Mutations in a nanobody designed against a DNA alkylation repair protein

Target sequence, from the DNA alkylation repair protein of Trichococcus flocculiformis: GFKSKTDTVLLEEIIKNNLNQKEFFINKAIGWSLRDFSKTNPVWVRAFISAHKDDLSSLSIREGSKYV

Starting nanobody, numbered sequentially along the chain: DVQLVESGGGLVQPGGSLRLSCAASGRTSSTAPMGWFRQAPGKAREFVVAIGGGGSTADAVSLEGRFTISRDNAKNTVYLQINSLRPEDTAVYYCASAVRRGGGYYYPANFKIYWGQGTLVTVSS

Here is the predicted structure of the unmutated complex.
């Protein structure tokens, strides 16, 4: 449950939490998709992660680089 | 395009178990990441569990491991096993798939979440 807060603050927390949960799913999906592709082309995946690390979440990098 | 069809919802008693199914078809692969979200009355849709093409899983910590996802790649179907059901688990459960579109790189903007129509789970004595 939420802590005691004004209705406006509570609504903002619900909206932010919903966005974070979708973002988590997408970041996991990115990571798992990169990991899966690394079984076919590990060199490309390693290069992609290195070139785009500032555009990828740490979660996606961790999951995606498991085999490279 | 991608179509997701959920089934298995219904009325169950507290403490019971339920298994939901989601069959995927259309422009997707049998290894596309898939998962489950839920939306209780008056609340936002929240993440429950997900599974990758290689079988790796992730779940929401607040659900205490009561929700288990599995997949059958031959049937292009994922399952959600819900155990020790509680009244607060009452919600519409939505299947989701994160599919890379547009031939682009592995950026968030190039992944689209496809949603099913949902299946209702009601936990009541």

All structures and binding outcomes described here were computed, and none was measured in an assay.

Once T57->G and A96->Y were in the binder, predicted affinity was far lower, and the starting sequence remained the working design. T57 in CDR2 had only grazed target W32, while A96 in CDR3 had rested against target F25. The mutant could not be placed reliably on the target. Tyrosine may have been too bulky beside F25, but the mutations were not tested separately.

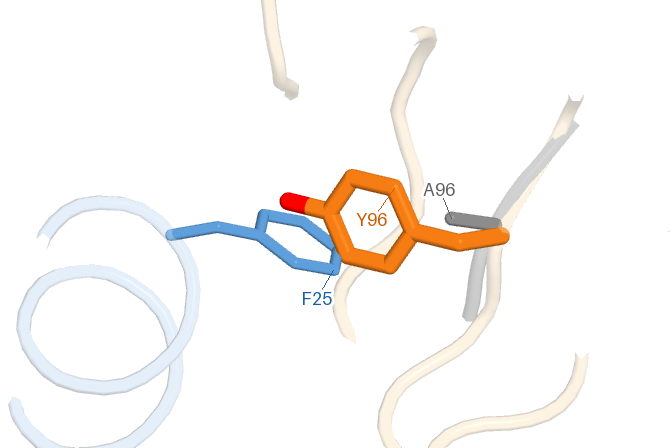
A96->Y near target F25, overlaid on the earlier pose, with the old side chain gray, the new one orange and the target blue. Here and below, any dashes link polar atoms that lie close in one sampled model; the text counts only contacts that most of the models share.

When the binder took on Y105->L in CDR3, the result was an improvement in predicted binding, and this mutant became the working design. Tyrosine and leucine both lay against target F48. That contact evidently did not require an aromatic ring, although it did not explain the gain.

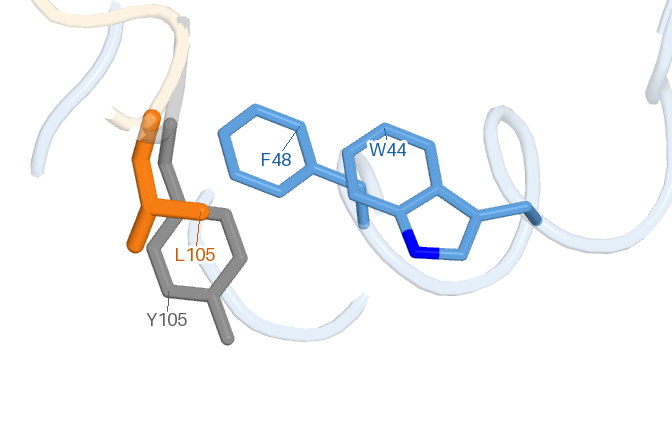
Y105->L with target W44 and F48.

The paired CDR3 mutations A98->V and Y107->K enhanced predicted affinity and were carried forward. Alanine had reached only target F25, whereas valine also met I26 and A29, plausibly filling a hydrophobic space. Y107 had hydrogen bonded to target H52 and touched D55; lysine instead lay along F48 and H52. Neither mutation could be credited alone.

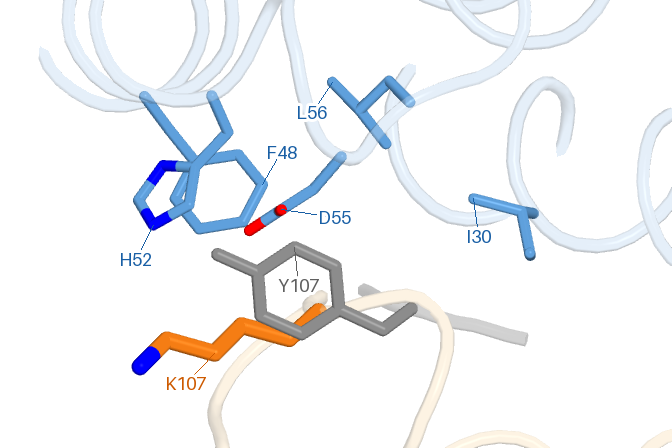
Y107->K with target I30, F48, H52, D55 and L56.

With S97->V in CDR3, computed affinity was essentially unchanged, and serine was retained. Serine had brushed target F25, and valine made no lasting contact, consistent with a position contributing little directly to the interface.

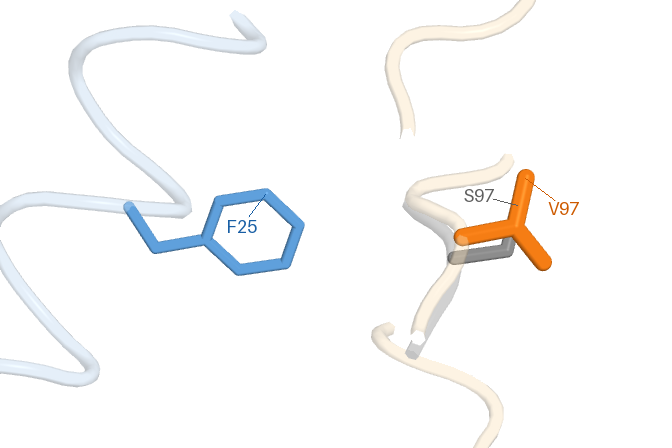
S97->V with target F25.

Introducing Y106->I into CDR3 resulted in a large loss of predicted binding, and the mutation was discarded. Tyrosine had nestled among target S33, L34, F37, W44 and F48, of which isoleucine retained only F48. Binder K107 also lost target F48 and H52. The shorter, branched side chain probably could not fill this largely aromatic pocket.

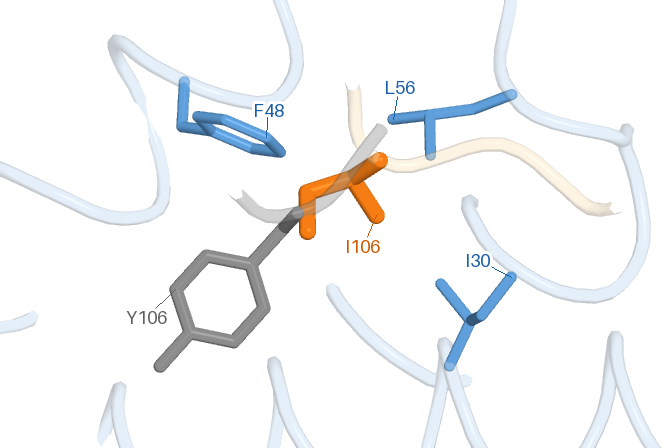
Y106->I with target I30, F48 and L56, the earlier binder overlaid on the new pose.

The Y106->S mutation reduced predicted affinity and was not kept. Serine gave up the pocket and merely skimmed target H52, while binder P108 and F111 parted from target I30 and I26, respectively. An empty pocket was again the likely cause, though the contacts did not explain why serine cost less than isoleucine.

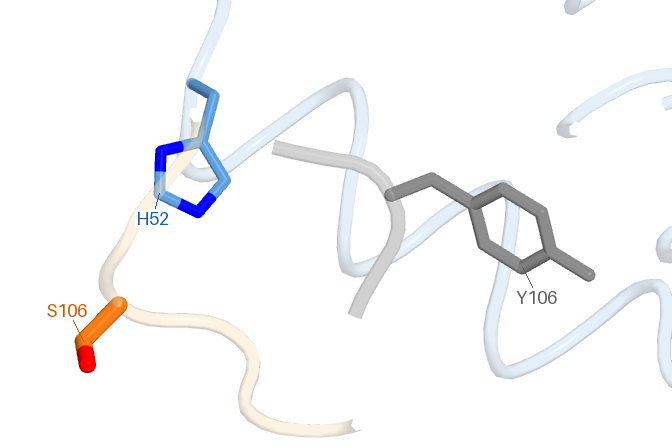
Y106->S with target H52, the earlier binder overlaid on the new pose.

Once S97->W was in the sequence, modelled affinity was lower, so the working design stood. Tryptophan found no stable partner to replace serine's marginal contact with target F25. Further along CDR3, K107 exchanged target F48 for D55 and a hydrogen bond to H52, and binder P108 lost target D55 and L56, suggesting that the large ring shifted the loop.

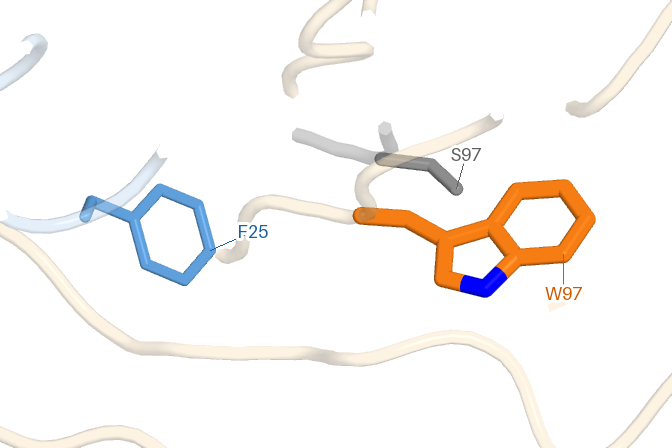
S97->W with target F25.

Giving the binder I113->M in CDR3 produced no appreciable change in predicted binding, and isoleucine stayed. Both side chains sat against target K22, F25 and I26, so either hydrophobic residue appeared adequate, although binder F111 lost target I26 in the mutant.

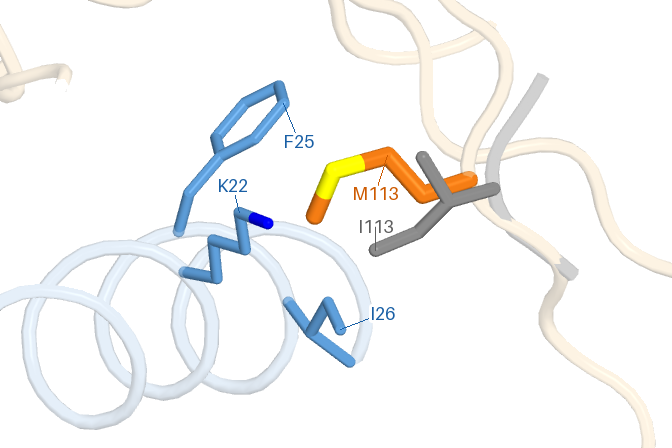
I113->M with target K22, F25 and I26.

The CDR3 mutations N110->S and K112->E together reduced computed affinity and were dropped. Neither position held a persistent target contact before or after. Binder T31 gained a hydrogen bond to target D36, but binder Y106 lost target S33 and L34, and binder V98 lost target I26. The penalty may have arisen indirectly, through the seating of CDR3.

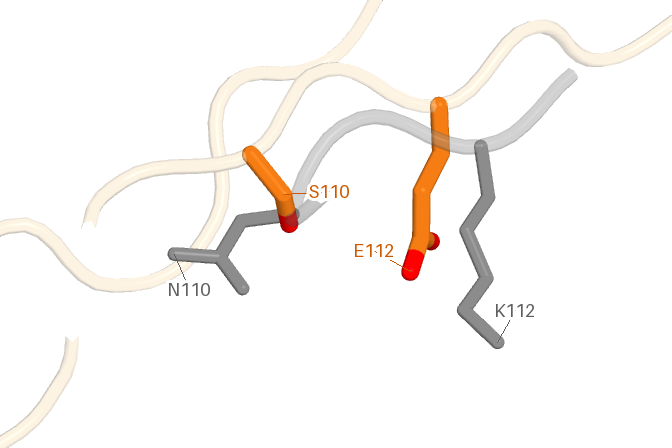
N110->S and K112->E, with no target residue near enough to be drawn.

With P33->S in CDR1 and L105->G in CDR3, predicted affinity was higher, and both entered the working design. Serine touched target A29 as proline had. L105 by this stage had no stable target contact, and glycine made none. The contacts left the gain unexplained, though either mutation might have relaxed its loop.

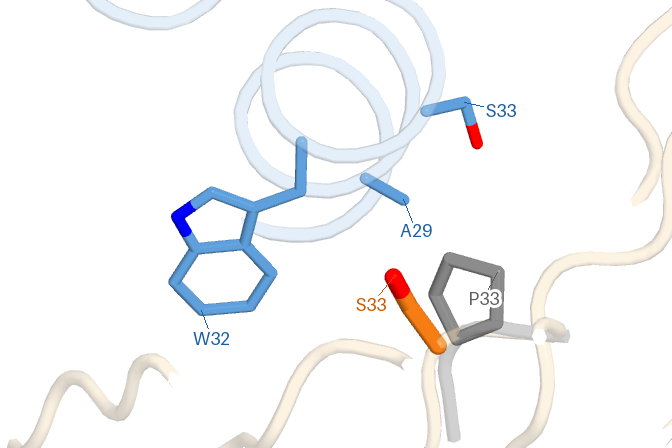
Binder P33->S with target A29, W32 and S33.

When the binder acquired S33->N and Y106->I, the result was a large loss of predicted binding, and neither was kept. Asparagine preserved the contact with target A29 and added a hydrogen bond to target S33. Isoleucine left most of the tyrosine pocket and lay against target F48, H52, D55 and L56. Given its earlier effect alone, Y106->I was the likely cause, despite a new salt bridge between binder K107 and target D55.

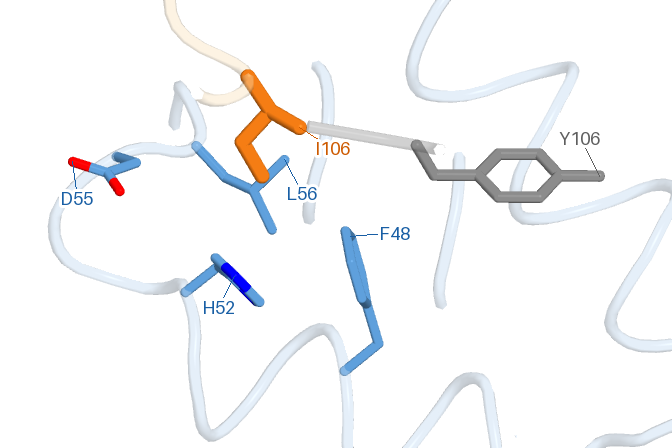
Y106->I with target F48, H52, D55 and L56, the earlier binder overlaid on the new pose.

The CDR2 mutations S56->V and A58->E were jointly about neutral for predicted affinity and were not adopted. Both positions stayed against target W32, but valine forfeited serine's hydrogen bond to target R35. Glutamate formed a salt bridge with target K28 while approaching the like charge of target E63. These effects, along with rearranged framework contacts, may have cancelled out.

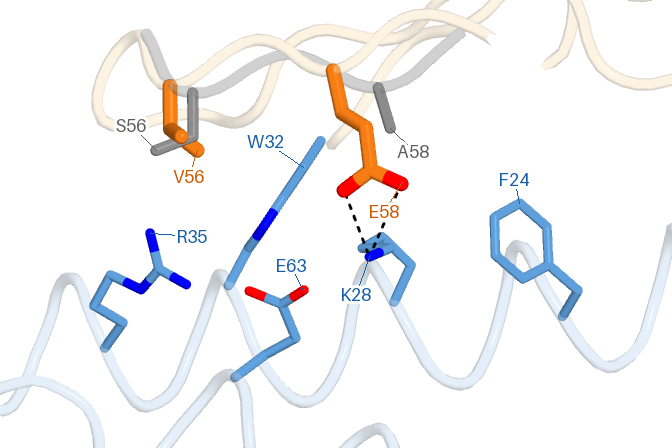
S56->V and A58->E with target F24, K28, W32, R35 and E63.

Once Y106->I alone was placed in the current working design, computed affinity was far lower, and tyrosine was retained. Isoleucine touched target F48 and L56 but relinquished target S33, L34, F37 and W44. The mutation was therefore costly in this background even without S33->N.

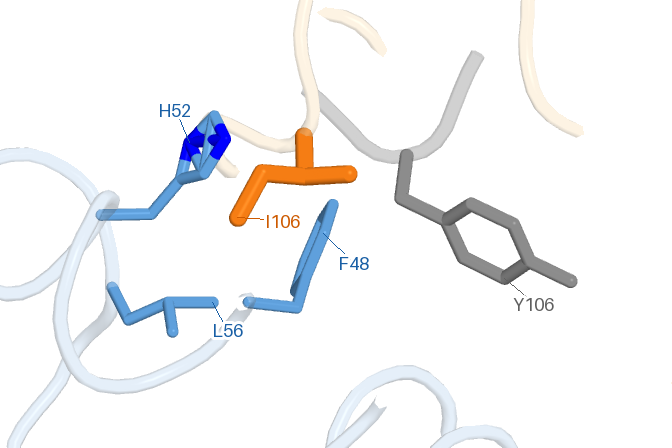
Y106->I with target F48, H52 and L56, the earlier binder overlaid on the new pose.

Introducing G35->P in CDR1 and G54->N in CDR2 brought a large loss of predicted binding, and both were discarded. G35 had lightly touched target F25, and the backbone of binder G54 had hydrogen bonded to target D36. No dependable model of the mutant complex emerged. Glycine permits close approaches and unusual backbone angles, so either replacement could have been responsible.

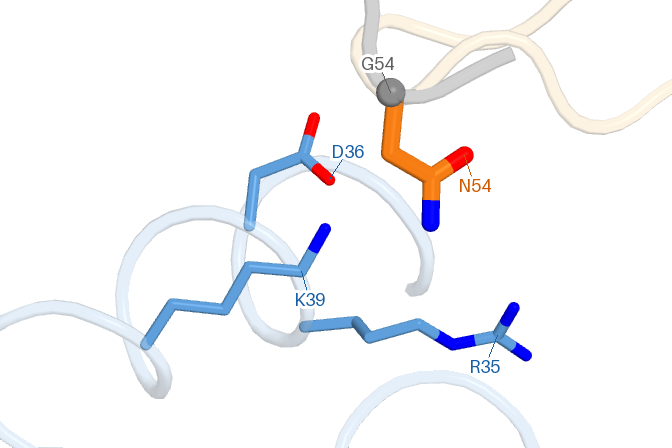
G54->N with target R35, D36 and K39, overlaid on the earlier pose.

The N110->G mutation greatly reduced predicted affinity and was rejected. Asparagine had not engaged the target consistently, yet the mutant's binding orientation was uncertain. Together with the earlier loss involving N110->S, this suggested that asparagine helped to shape CDR3, although the target contacts could not establish it.

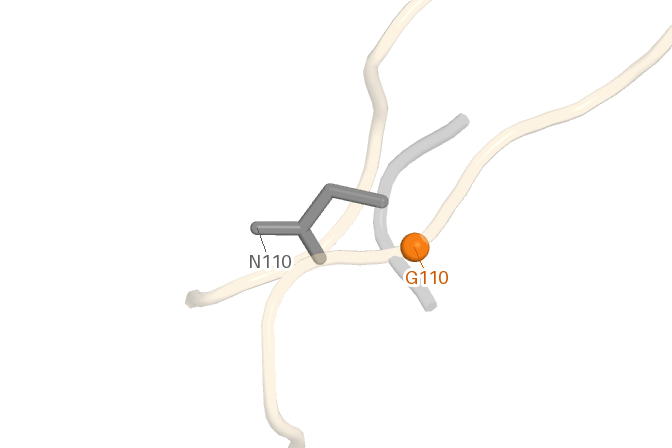
N110->G overlaid on the earlier pose, with no target residue near enough to be drawn.

With K107->L in the sequence, modelled affinity was higher, and this mutant became the working design. Leucine kept lysine's contacts with target F48 and H52 and added L56. An uncharged, branched side chain probably suited this mostly hydrophobic patch better.

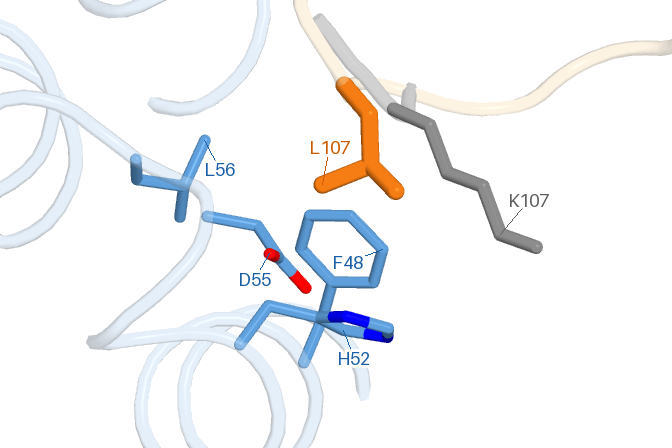
K107->L with target F48, H52, D55 and L56.

When the binder took on A50->V and L107->A, predicted binding weakened, and neither was carried forward. In CDR2, valine met target F25 and W32 just as A50 had. Alanine at 107 scarcely reached target F48 and lost H52 and L56. That truncation was a plausible cause, but binder G54 also lost its hydrogen bond to target D36, and crowding by valine could not be excluded.

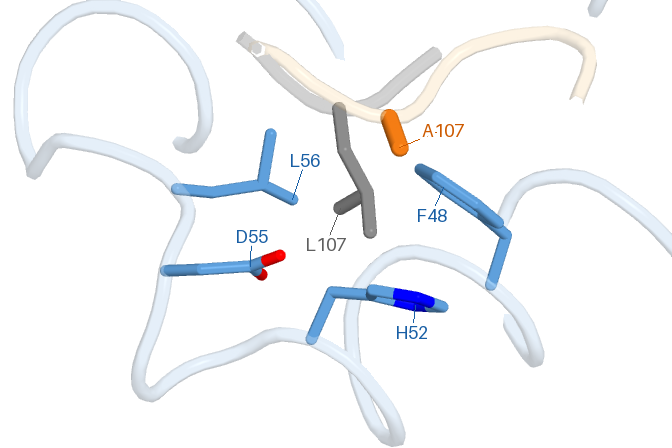
L107->A with target F48, H52, D55 and L56.

The A96->F and Y106->Q mutations sharply reduced computed affinity and were set aside. A96 had adjoined target F25 and binder Y106 had filled its pocket, but the mutant complex was too uncertain for contacts to be assigned. Excess bulk at 96, a polar amide at 106, or both could have accounted for the loss.

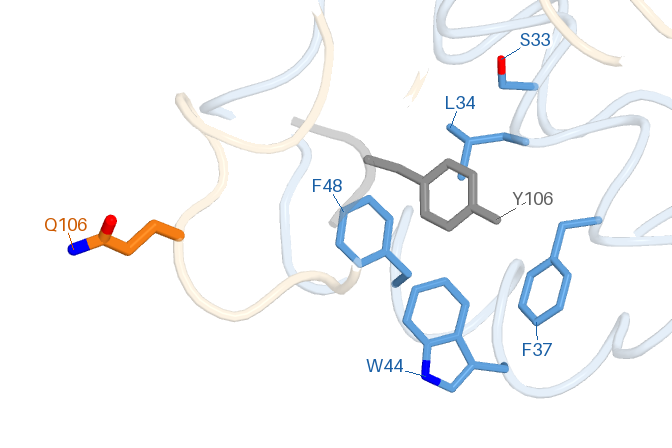
Y106->Q with target S33, L34, F37, W44 and F48, overlaid on the earlier pose.

Once Y106->M and P108->R were in CDR3, predicted affinity was far lower, and the working design was unchanged. Methionine reached the same pocket residues as tyrosine. Arginine kept proline's contact with target I30 and added I26 and a salt bridge to E23. The contacts thus did not explain the loss, which may have reflected replacing a flat ring or a rigid proline with a flexible residue.

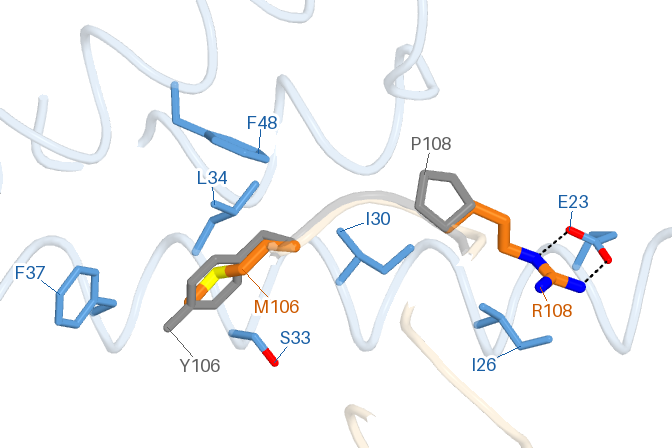
Y106->M and P108->R with target E23, I26, I30, S33, L34, F37 and F48.

The best design carried P33->S, A98->V, Y105->G and Y107->L. It was predicted to bind far better than the starting nanobody, and its interface was modelled with confidence.

Final sequence: DVQLVESGGGLVQPGGSLRLSCAASGRTSSTASMGWFRQAPGKAREFVVAIGGGGSTADAVSLEGRFTISRDNAKNTVYLQINSLRPEDTAVYYCASVVRRGGGGYLPANFKIYWGQGTLVTVSS

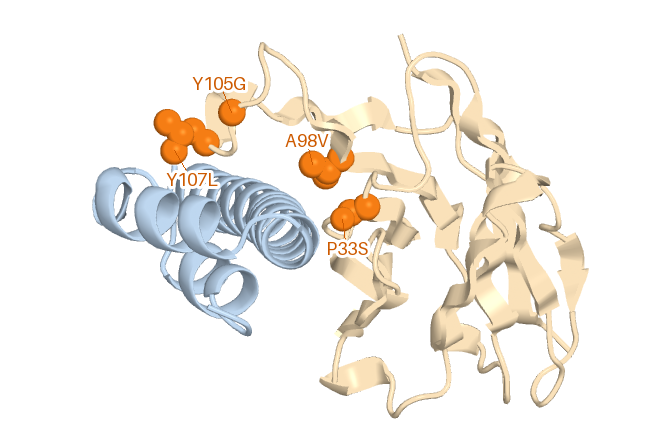
The final complex, with the target pale blue, the binder pale orange and side chains differing from the start as orange spheres.

Overall, the predictions favored hydrophobic coverage of the target's helices, chiefly by CDR3. The clearest preference was for tyrosine at binder position 106, among target S33, L34, F37, W44 and F48. Beside it, leucine at 107 outperformed lysine against target F48, H52 and L56, while binder P108 and F111 covered target I30. Target F25 was surrounded by the binder's aromatic F37 and F47, small A50 and A96, and aliphatic V98 and I113, with methionine serving about equally at 113. Binder G54 and S56 supplied hydrogen bonds to target D36 and R35, respectively, and serine at binder position 33 and glycine at 105 were favored as a pair.

The predictions disfavored replacing binder Y106, placing tryptophan at 97, or exchanging N110 for glycine despite its lack of steady target contact. Aromatic residues at 96, alanine at 107, arginine at 108 and replacement of G35 or G54 were also suspect, although each was seen only alongside another mutation. No mutant that gained a salt bridge improved predicted binding, so close nonpolar fit and a preserved CDR3 shape appeared to matter more than added charge pairs.